The target is the HTH tetR-type domain-containing protein, and the binder is a nanobody, a single antibody domain whose residues are numbered here sequentially along the chain.

Target sequence: MSPRMGITQEKIMDTAAAFVDEEGFSALTIATLSKRLNIRPPSLYNHVSGLHEIQAALAAKGLSMLCEEGMQVTEGLEKEEAVLAFARQYVQFVRTHPGLYEAAFSHMNEKEVRLAAERLVQFVQSIMSRFGVKEEEMTHVVRGLRSLLHGFGDISNKKGFQRKEQLEESVSYAVRLYITGVLQKEDLSI

Starting nanobody sequence: QVQLVESGGGLVQAGGSLRLSCAASGSDINIYYMGWYRQAPGKQREVVATSLFSGTINYADSVKGRFTISRDNDKNTVDLQMNNLKPEDTADYYCRASVLTSILDLDSYWGQGTQVTVSS

Structure prediction before any mutation:
């Protein structure tokens, strides 16, 4: 068997991430990944224990990228502006990294994935708290926001919007209405 | 799934101490965010202290330096040591366990609460 000196954990993960974004998360197998890396399957097992490990690492990578990109686009922004910036970045992530996004729903029982998911939810809850969302409403508000953004990204990836040039405007419009309604809910309570 | 039972509440003089305990059953707390929350009469429920899955601990500003949250994964408990108690600490105290089930999605479980009254 040839030396595998050029194959690193980083190379494996970068190749797997690109593969799932191109071919879909469900298409990832030891065979398809080994083929893409131009190595034989036994060589891959020198670096990973199996497909489960790769899938968990991809899930954690997707969650971490979403968190890091969200932090970057919201830096220095406050309240409504931070929420809108995060929302637009979320939809862009779903559109540009559909495979990693799909992976991010998986392997929540793995420690690596739970840690990455924790960082993301703490970041999002921090934004929503500064925006004015109360603790008792936080779970419902974040669940609603995530579902709205998921819908835009997923429908777009399935070619569900025929006039794509207006998609970002629709996202901003819907999210602005959503967050306005969240704040005004307190004002309507008697 | 997880069930939480708080204990240790009661009446205490200002300046005194109390230790609240949250006993969990039905699931191991090592996969949960654990926290103590409180609700004073006529006010909204607020966070007091949290112990995150990562081991990160956070406190509300009003209790920093006076309260200490600790978890014991072997005993499946989360305790809140409350020192130098003030009348404004009077509230019902609740234990909360939260677990991430999906991207940005949490299931939360609450105890029934334990009442703390701090007299001046």
């Amino acid at each position: 068997m040839s030396p595998r000196m050029g194959i690193t954990q980083e190379k494996i993960m970068d190749t797997a991430a690109a593969f799932v974004d191109e071919e879909g998360f469900s298409a990832l197998t030891i065979a398809t990944l080994s083929k893409r890396l131009n190595i034989r399957p036994p060589s891959l097992y020198n670096h990973v224990s199996g497909l489960h490990e790769i899938q968990a690492a991809l899930a954690a990578k997707g969650l971490s990228m979403l968190c890091e990109e969200g932090m970057q686009v919201t830096e220095g922004l406050e309240k409504e502006e931070a929420v809108l910036a995060f929302a637009r970045q979320y939809v862009q992530f779903v559109r540009t990294h559909p495979g990693l996004y799909e992976a991010a729903f998986s392997h929540m029982n793995e420690k690596e994935v739970r840690l990455a998911a924790e960082r993301l939810v703490q970041f999002v809850q921090s934004i929503m708290s500064r925006f004015g969302v109360k603790e008792e409403e936080m779970t419902h508000v974040v669940r609603g926001l995530r579902s709205l953004l998921h819908g835009f990204g997923d429908i777009s990836n399935k070619k569900g919007f025929q006039r794509k040039e207006q998609l970002e405007e629709s996202v901003s419009y819907a999210v602005r209405l959503y967050i306005t309604g969240v704040l005004q809910k307190e004002d309507l309570s008697i | 799934q997880v069930q939480l039972v708080e204990s240790g509440g009661g009446l205490v003089q200002a300046g005194g101490s109390l230790r609240l305990s949250c006993a969990a059953s039905g699931s191991d707390i090592n996969i949960y965010y654990m926290g103590w929350y409180r609700q004073a009469p006529g006010k909204q429920r607020e966070v007091v202290a949290t112990s995150l899955f990562s081991g990160t601990i956070n406190y509300a500003d009003s209790v920093k330096g006076r309260f200490t949250i600790s978890r014991d994964n072997d005993k499946n408990t989360v305790d809140l040591q409350m020192n130098n108690l003030k009348p404004e600490d009077t509230a019902d105290y609740y234990c909360r366990a939260s677990v991430l089930t999906s991207i940005l999605d949490l299931d939360s479980y609450w105890g029934q609460g334990t009442q703390v009254t701090v007299s001046s």

All the structures and outcomes below come from computation; none has been measured.

Trial 1 makes the substitution Y33K in the nanobody's first binding loop, CDR1. In the starting design, the binder's Tyr33 packs against Glu118 and Val121 of the target. With lysine there, the nanobody is predicted to bind more tightly, so Y33K is carried forward. The new Lys33 makes only slight contact with the target's Gln122 and Gln125, so the contacts alone do not account for the gain. One possible reason is that a polar chain suits these polar neighbours better than an aromatic ring does.

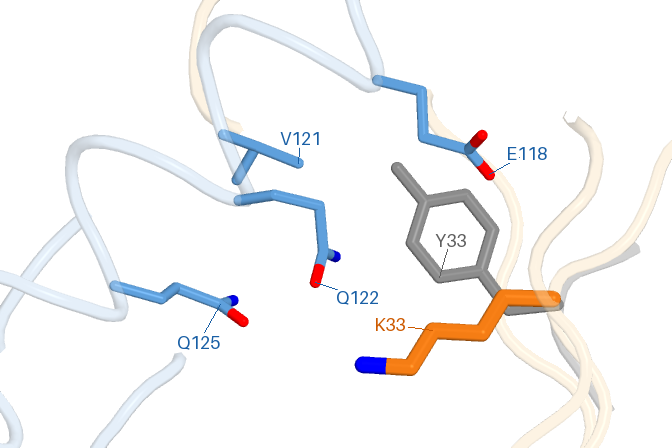
Close-up of Y33K, with the old side chain in gray, the new one in orange, and the target's Glu118, Val121, Gln122 and Gln125 in blue. In every panel, a dashed line is a polar contact in that particular model; the text follows the consensus of the predictions, so the two can differ.

Trial 2 pairs L100F with T101I, both in the long third loop, CDR3. The binder's Leu100 packs on the target's Ala117, Glu118 and Val121, while its neighbour Thr101 only brushes Met108. The pair is a far poorer predicted binder than the running best, which stays as it was. Phe100 keeps all of leucine's contacts and adds Met108, whereas Ile101 has no lasting contact with the target. Nothing in these contacts explains so large a loss, and the trial cannot say which substitution is responsible.

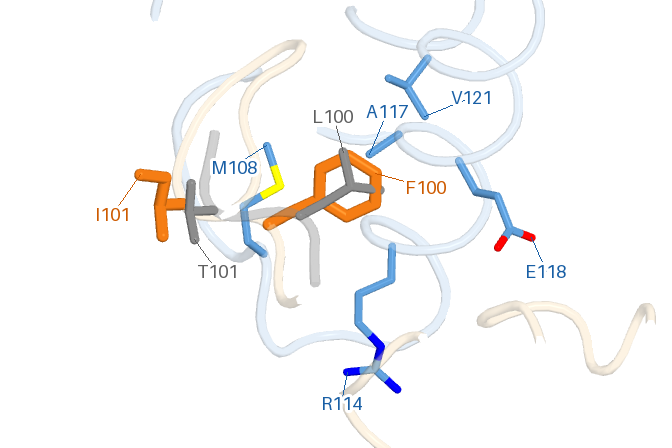
Close-up of L100F and T101I, with the target's Met108, Arg114, Ala117, Glu118 and Val121.

Trial 3 combines F53E in the second loop, CDR2, with S102T in CDR3. Phe53 of the binder packs on the target's Lys111, Arg114 and Leu115, and its backbone hydrogen-bonds to Glu118. Ser102 lightly touches Phe105, Met108 and Arg146. Predicted binding is reduced, and neither substitution is kept. Glu53 forms a salt bridge with Arg114 and keeps both the Leu115 packing and the backbone bond, but it loses Lys111 and brings a negative charge close to the target's Glu118. Thr102 touches the same residues as serine did. Elsewhere, the binder's Ile103 gives up Tyr101 and Ala104 and gains Leu120, and Leu104 loses Val142. Repulsion between the two glutamates may contribute, though the substitutions came together.

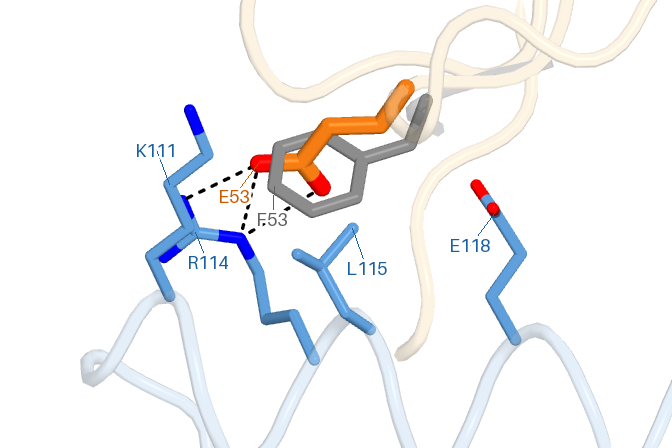
Close-up of F53E, with the target's Lys111, Arg114, Leu115 and Glu118.

Trial 4 returns to the same CDR2 position with F53Y alone, which adds a hydroxyl group to the ring that sits on Lys111, Arg114 and Leu115. By the score, the tyrosine version is greatly inferior to the running best, and phenylalanine stays. On paper, Tyr53 keeps every contact of Phe53 and gains a hydrogen bond to the target's Arg114. The only listed loss is the packing of the binder's Ile31 on that same arginine. That seems too little to explain the size of the drop, so the cause remains open.

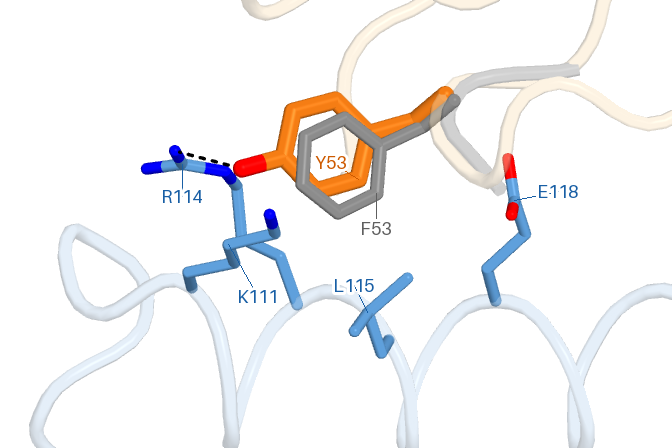
Close-up of F53Y, with the target's Lys111, Arg114, Leu115 and Glu118.

Trial 5 joins S54W in CDR2 to R96S in CDR3. Ser54 hydrogen-bonds to the target's Glu118 through both its backbone and its side chain, and Arg96 forms a salt bridge with Glu135. The double variant is expected to be a much weaker binder, and the running best is unchanged. The model gives no reliable placement for it, so no new contacts can be read. Tryptophan is far bulkier than serine, and serine cannot replace arginine's charge; either change could plausibly hurt, and the trial does not separate them.

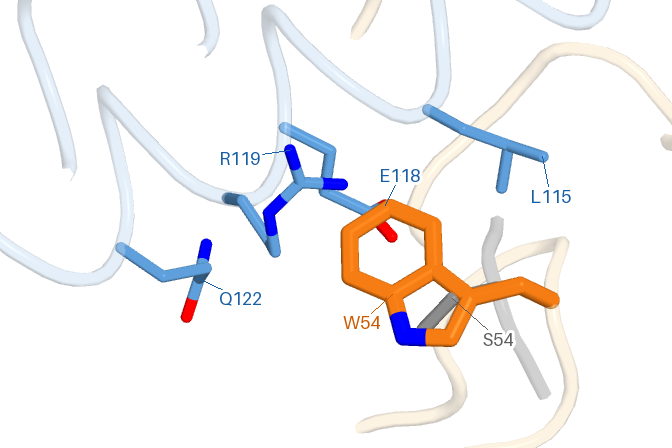
Close-up of S54W, laid onto the earlier design's pose, with the target's Leu115, Glu118, Arg119 and Gln122.

Trial 6 tests F53D together with L100V. As before, Phe53 covers Lys111, Arg114 and Leu115 and bonds to Glu118 through its backbone, and Leu100 packs on Ala117, Glu118 and Val121. Predicted binding is essentially unchanged, so the pair is not adopted. Asp53 makes a salt bridge with the target's Arg114 but loses the rest of phenylalanine's contacts. Val100 keeps leucine's contacts and adds Arg114. The binder's Tyr37 loses its hydrogen bond to Glu135, and Ser54 loses both of its bonds to Glu118. The new salt bridge may roughly offset these losses.

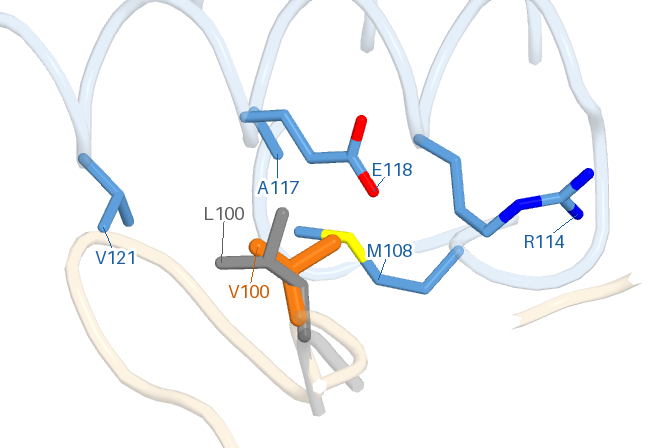
Close-up of L100V, with the target's Met108, Arg114, Ala117, Glu118 and Val121.

Trial 7 brings together L52A in CDR2 and D105G in CDR3. Leu52 packs on the target's Glu118 and Gln122, while Asp105 forms salt bridges with Arg143 and Arg146. The result is predicted to bind far more weakly, and both original residues remain. No trustworthy pose emerges, so the new contacts are unknown. Alanine offers less surface for packing and glycine has no charge to pair with the arginines, which probably matters, but the two effects cannot be told apart.

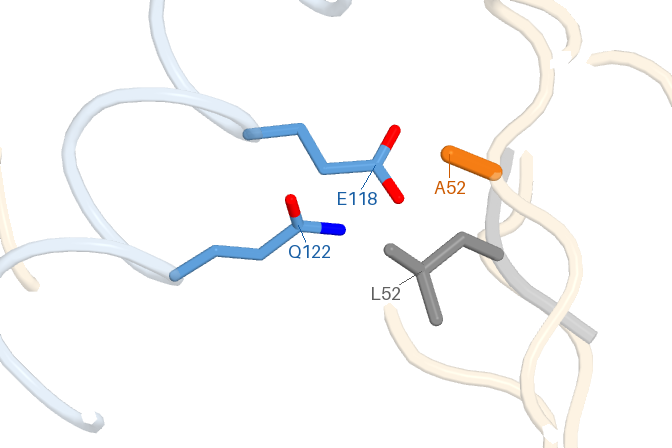
Close-up of L52A, with the target's Glu118 and Gln122.

Trial 8 applies K33E in CDR1 and L100Y in CDR3. Lys33, carried forward from the first trial, lightly touches Gln122 and Gln125, and Leu100 still packs on Ala117, Glu118 and Val121. The pair is a better predicted binder, and both substitutions enter the running best. Glu33 grazes only Gln122, and Tyr100 packs on the same three target residues as leucine did. The binder's Asp105 now also packs on Arg143. A larger side chain that is still partly greasy may suit position 100, but the contacts change little and the credit cannot be divided.

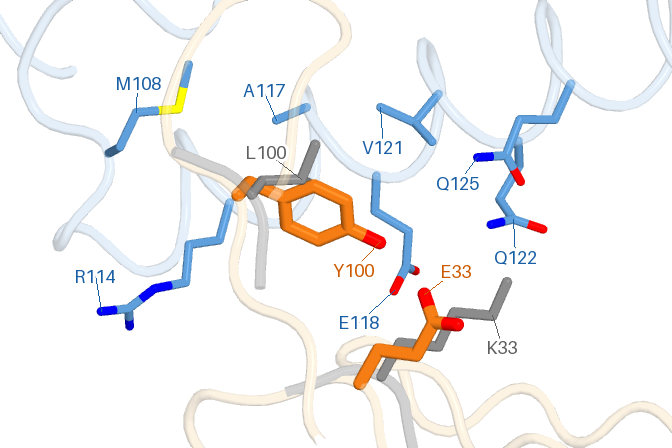
Close-up of L100Y and K33E, with the target's Met108, Arg114, Ala117, Glu118, Val121, Gln122 and Gln125.

Trial 9 makes two CDR1 substitutions, I29L and E33R. Ile29 has no steady contact with the target, and Glu33 touches only Gln122, lightly. Predicted binding is improved again, and both are carried forward. Leu29 still makes no steady contact, while Arg33 lightly reaches Gln122 and Gln125. The clearer gains lie elsewhere: the binder's Gln44 now packs on Lys134, and Tyr100 hydrogen-bonds to Glu118. These may account for part of the improvement, but how the CDR1 changes bring them about is not evident.

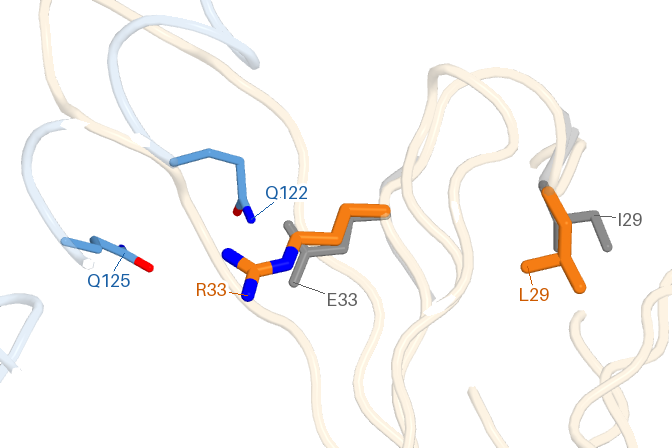
Close-up of E33R and I29L, with the target's Gln122 and Gln125.

Trial 10 sets S54G beside Y100N. Ser54 hydrogen-bonds to Glu118 through backbone and side chain, and Tyr100 bonds to that same glutamate while packing on Ala117, Glu118 and Val121. The double variant is much inferior by the score, and the running best stands. Its pose is too uncertain to yield contacts. Glycine has no side chain to hydrogen-bond, and asparagine is smaller than tyrosine and lacks its ring, so a loss at either position is plausible.

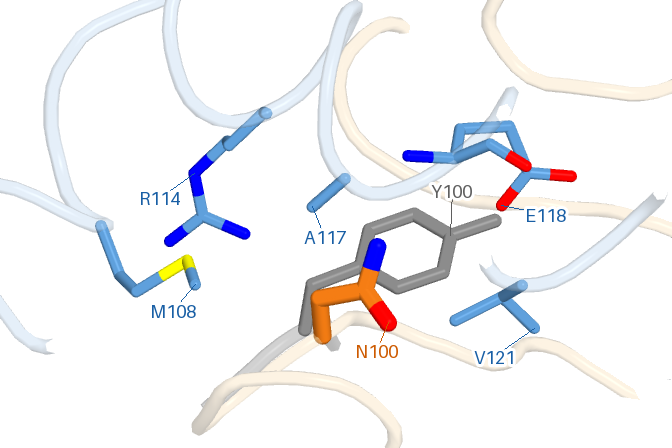
Close-up of Y100N, with the target's Met108, Arg114, Ala117, Glu118 and Val121.

Trial 11 tries S54G again, now with I103M in CDR3. Ile103 packs on the target's Leu63, Tyr90, Tyr101, Ala104 and Phe105, and its backbone hydrogen-bonds to Arg146. This version is expected to be a far weaker binder, and it is set aside. Met103 keeps all of isoleucine's contacts and adds Leu66 and Leu120. Gly54, however, only grazes Leu115, and both bonds to Glu118 are gone. The binder's Arg33 gains a salt bridge with Glu118, but Gln44 loses Lys134, and Leu104 loses Phe86 and Tyr90. The missing serine bonds are a likely contributor, though not an isolated one.

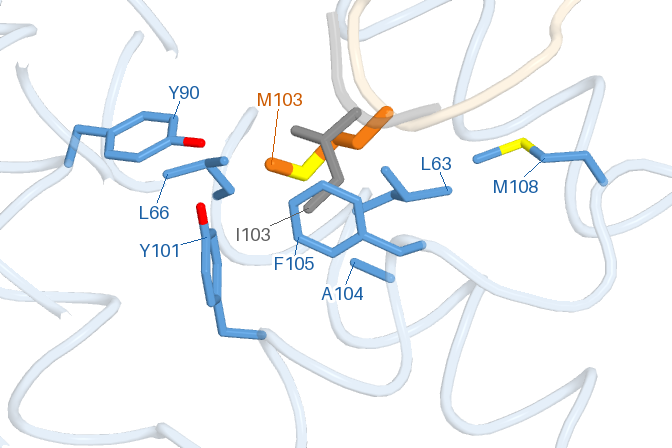
Close-up of I103M, with the target's Leu63, Leu66, Tyr90, Tyr101, Ala104, Phe105 and Met108.

Trial 12 is a single substitution in CDR3, L104D. Leu104 packs on Phe86, Tyr90, Leu120, Val121, Val124 and Arg146 of the target, a mostly greasy group. With aspartate, the nanobody is predicted to bind far more weakly, so leucine is retained. The model finds no dependable pose. The likely reason is that a charged side chain is poorly suited to such greasy surroundings, and here no second substitution shares the blame.

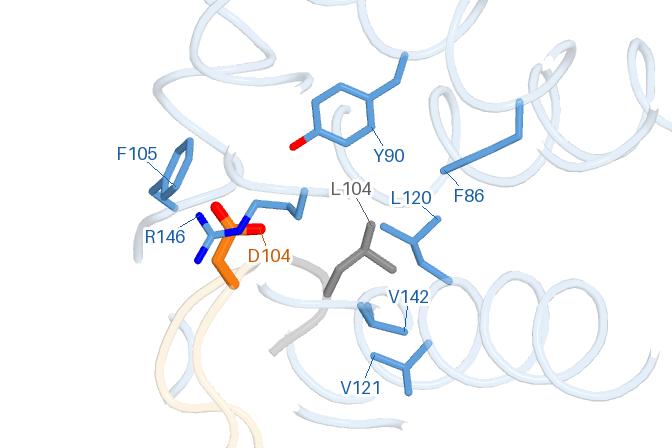
Close-up of L104D, laid onto the earlier design's pose, with the target's Phe86, Tyr90, Phe105, Leu120, Val121, Val142 and Arg146.

Trial 13 combines I103L with L106E. Ile103 has the broad greasy contacts described above, and Leu106 lightly touches Val121, Gln125, Thr139 and Arg143. The pair is a poorer predicted binder, and the running best is kept. Leu103 holds on to Tyr101, Ala104, Phe105 and the backbone bond to Arg146 but loses Leu63 and Tyr90. Glu106 touches only Gln125 and Arg143. Asp105 gains packing on Arg146, while Leu104 loses Phe86 and Tyr90, and the binder's Asp107 loses its salt bridge with Arg143. Less greasy contact overall is a reasonable explanation.

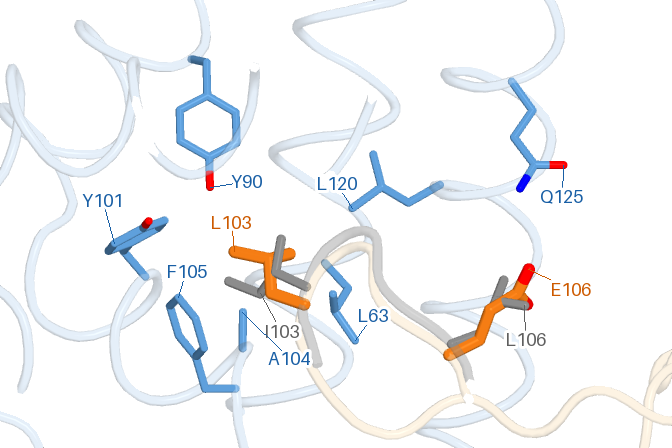
Close-up of I103L and L106E, with the target's Leu63, Tyr90, Tyr101, Ala104, Phe105, Leu120 and Gln125.

Trial 14 changes two neighbours in CDR3, L104I and D105N. Leu104 sits among the greasy residues listed for trial 12, and Asp105 packs on Arg143 and forms a salt bridge with it. Predicted binding is greatly reduced, and neither change is accepted. Again the pose is not reliable enough to show contacts. Asparagine is uncharged, so it cannot keep the salt bridge; whether isoleucine also does harm cannot be judged from this pair.

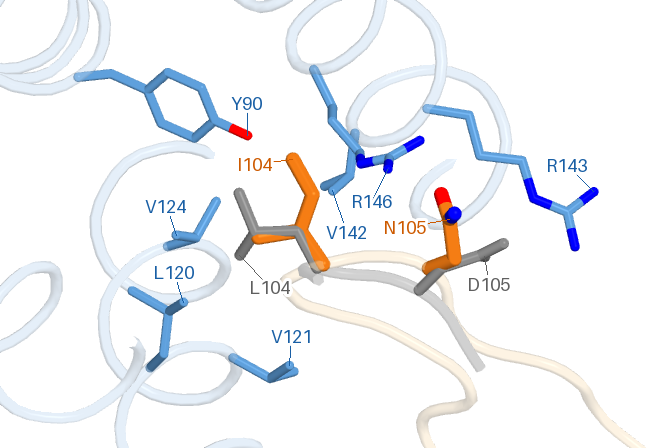
Close-up of L104I and D105N, with the target's Tyr90, Leu120, Val121, Val124, Val142, Arg143 and Arg146.

Trial 15 makes S102F alone. The small Ser102 in CDR3 lightly touches Phe105, Met108 and Arg146 of the target. The phenylalanine version is a far poorer predicted binder than the running best, and serine stays. Its placement is not settled, so the contacts offer no direct explanation. A large ring may simply not fit where a small side chain sat.

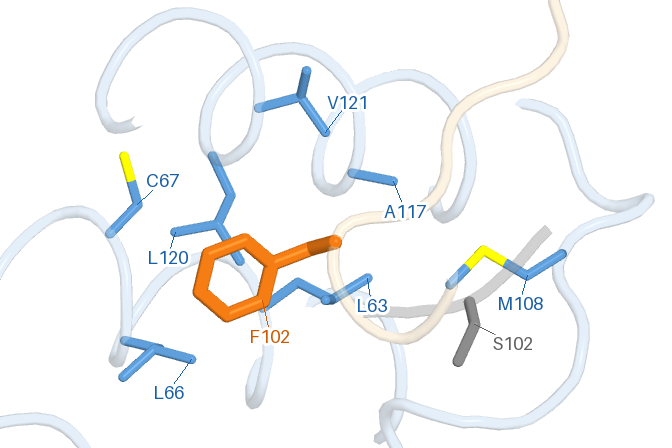
Close-up of S102F, laid onto the earlier design's pose, with the target's Leu63, Leu66, Cys67, Met108, Ala117, Leu120 and Val121.

Trial 16 pairs I103L with D105T. Ile103 still packs on Leu63, Tyr90, Tyr101, Ala104 and Phe105, and Asp105 still pairs with Arg143. The variant is expected to bind much more weakly, and the running best is untouched. No confident contacts can be drawn from the model. Threonine has no charge to offer Arg143, which is a probable part of the loss, but the leucine at position 103 came with it.

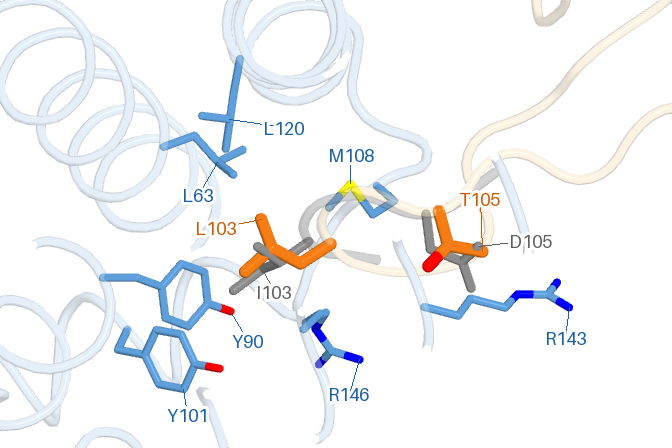
Close-up of I103L and D105T, with the target's Leu63, Tyr90, Tyr101, Met108, Leu120, Arg143 and Arg146.

The overall best is therefore the design reached in trial 9, which differs from the start by I29L, Y33R and L100Y and is predicted to bind far more tightly than it.

Final nanobody sequence: QVQLVESGGGLVQAGGSLRLSCAASGSDLNIYRMGWYRQAPGKQREVVATSLFSGTINYADSVKGRFTISRDNDKNTVDLQMNNLKPEDTADYYCRASVYTSILDLDSYWGQGTQVTVSS

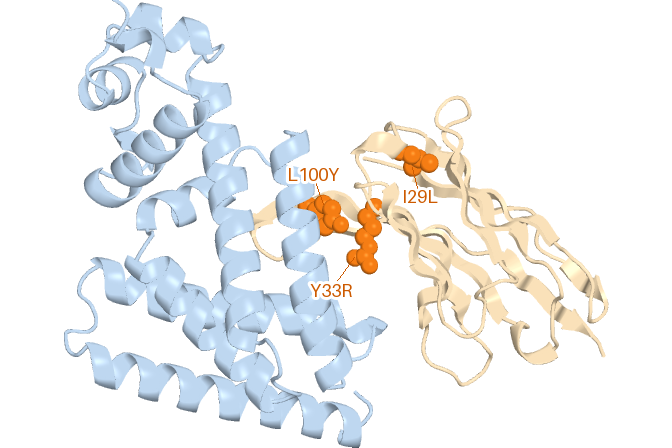
The whole final complex, with the target in pale blue, the binder in pale orange, and the side chains that differ from the start as orange spheres.

The predictions favor a binder that offers this target a greasy CDR3 tip flanked by well-placed charges. At position 104 they favor leucine, set among Phe86, Tyr90, Leu120, Val121 and Val124; aspartate alone is heavily penalized there. Isoleucine looks best at 103, since designs with leucine or methionine all fare worse, though always alongside another change. Position 105 appears to need a negative charge facing Arg143: glycine, asparagine and threonine all appear in much weaker designs, again only in pairs. Arg96, opposite Glu135, probably matters in the same way, but it was tested once and in company.

Around Glu118, the predictions favor a small serine at 54 that can hydrogen-bond, and tyrosine at 100, which packs and bonds there. Both lessons rest on paired substitutions. Phenylalanine is preferred at 53: tyrosine alone is much worse, while acidic residues bring no gain. Leucine at 52 also seems worth keeping, on the evidence of one pair. Position 33 is more forgiving, and polar, charged chains of either sign accompany improvements there, although only lysine was tested alone.

What to avoid, then, is charge among the greasy residues around 104, bulk at 102, and loss of the acidic partner for Arg143. Whether any of these designs binds in reality remains unknown.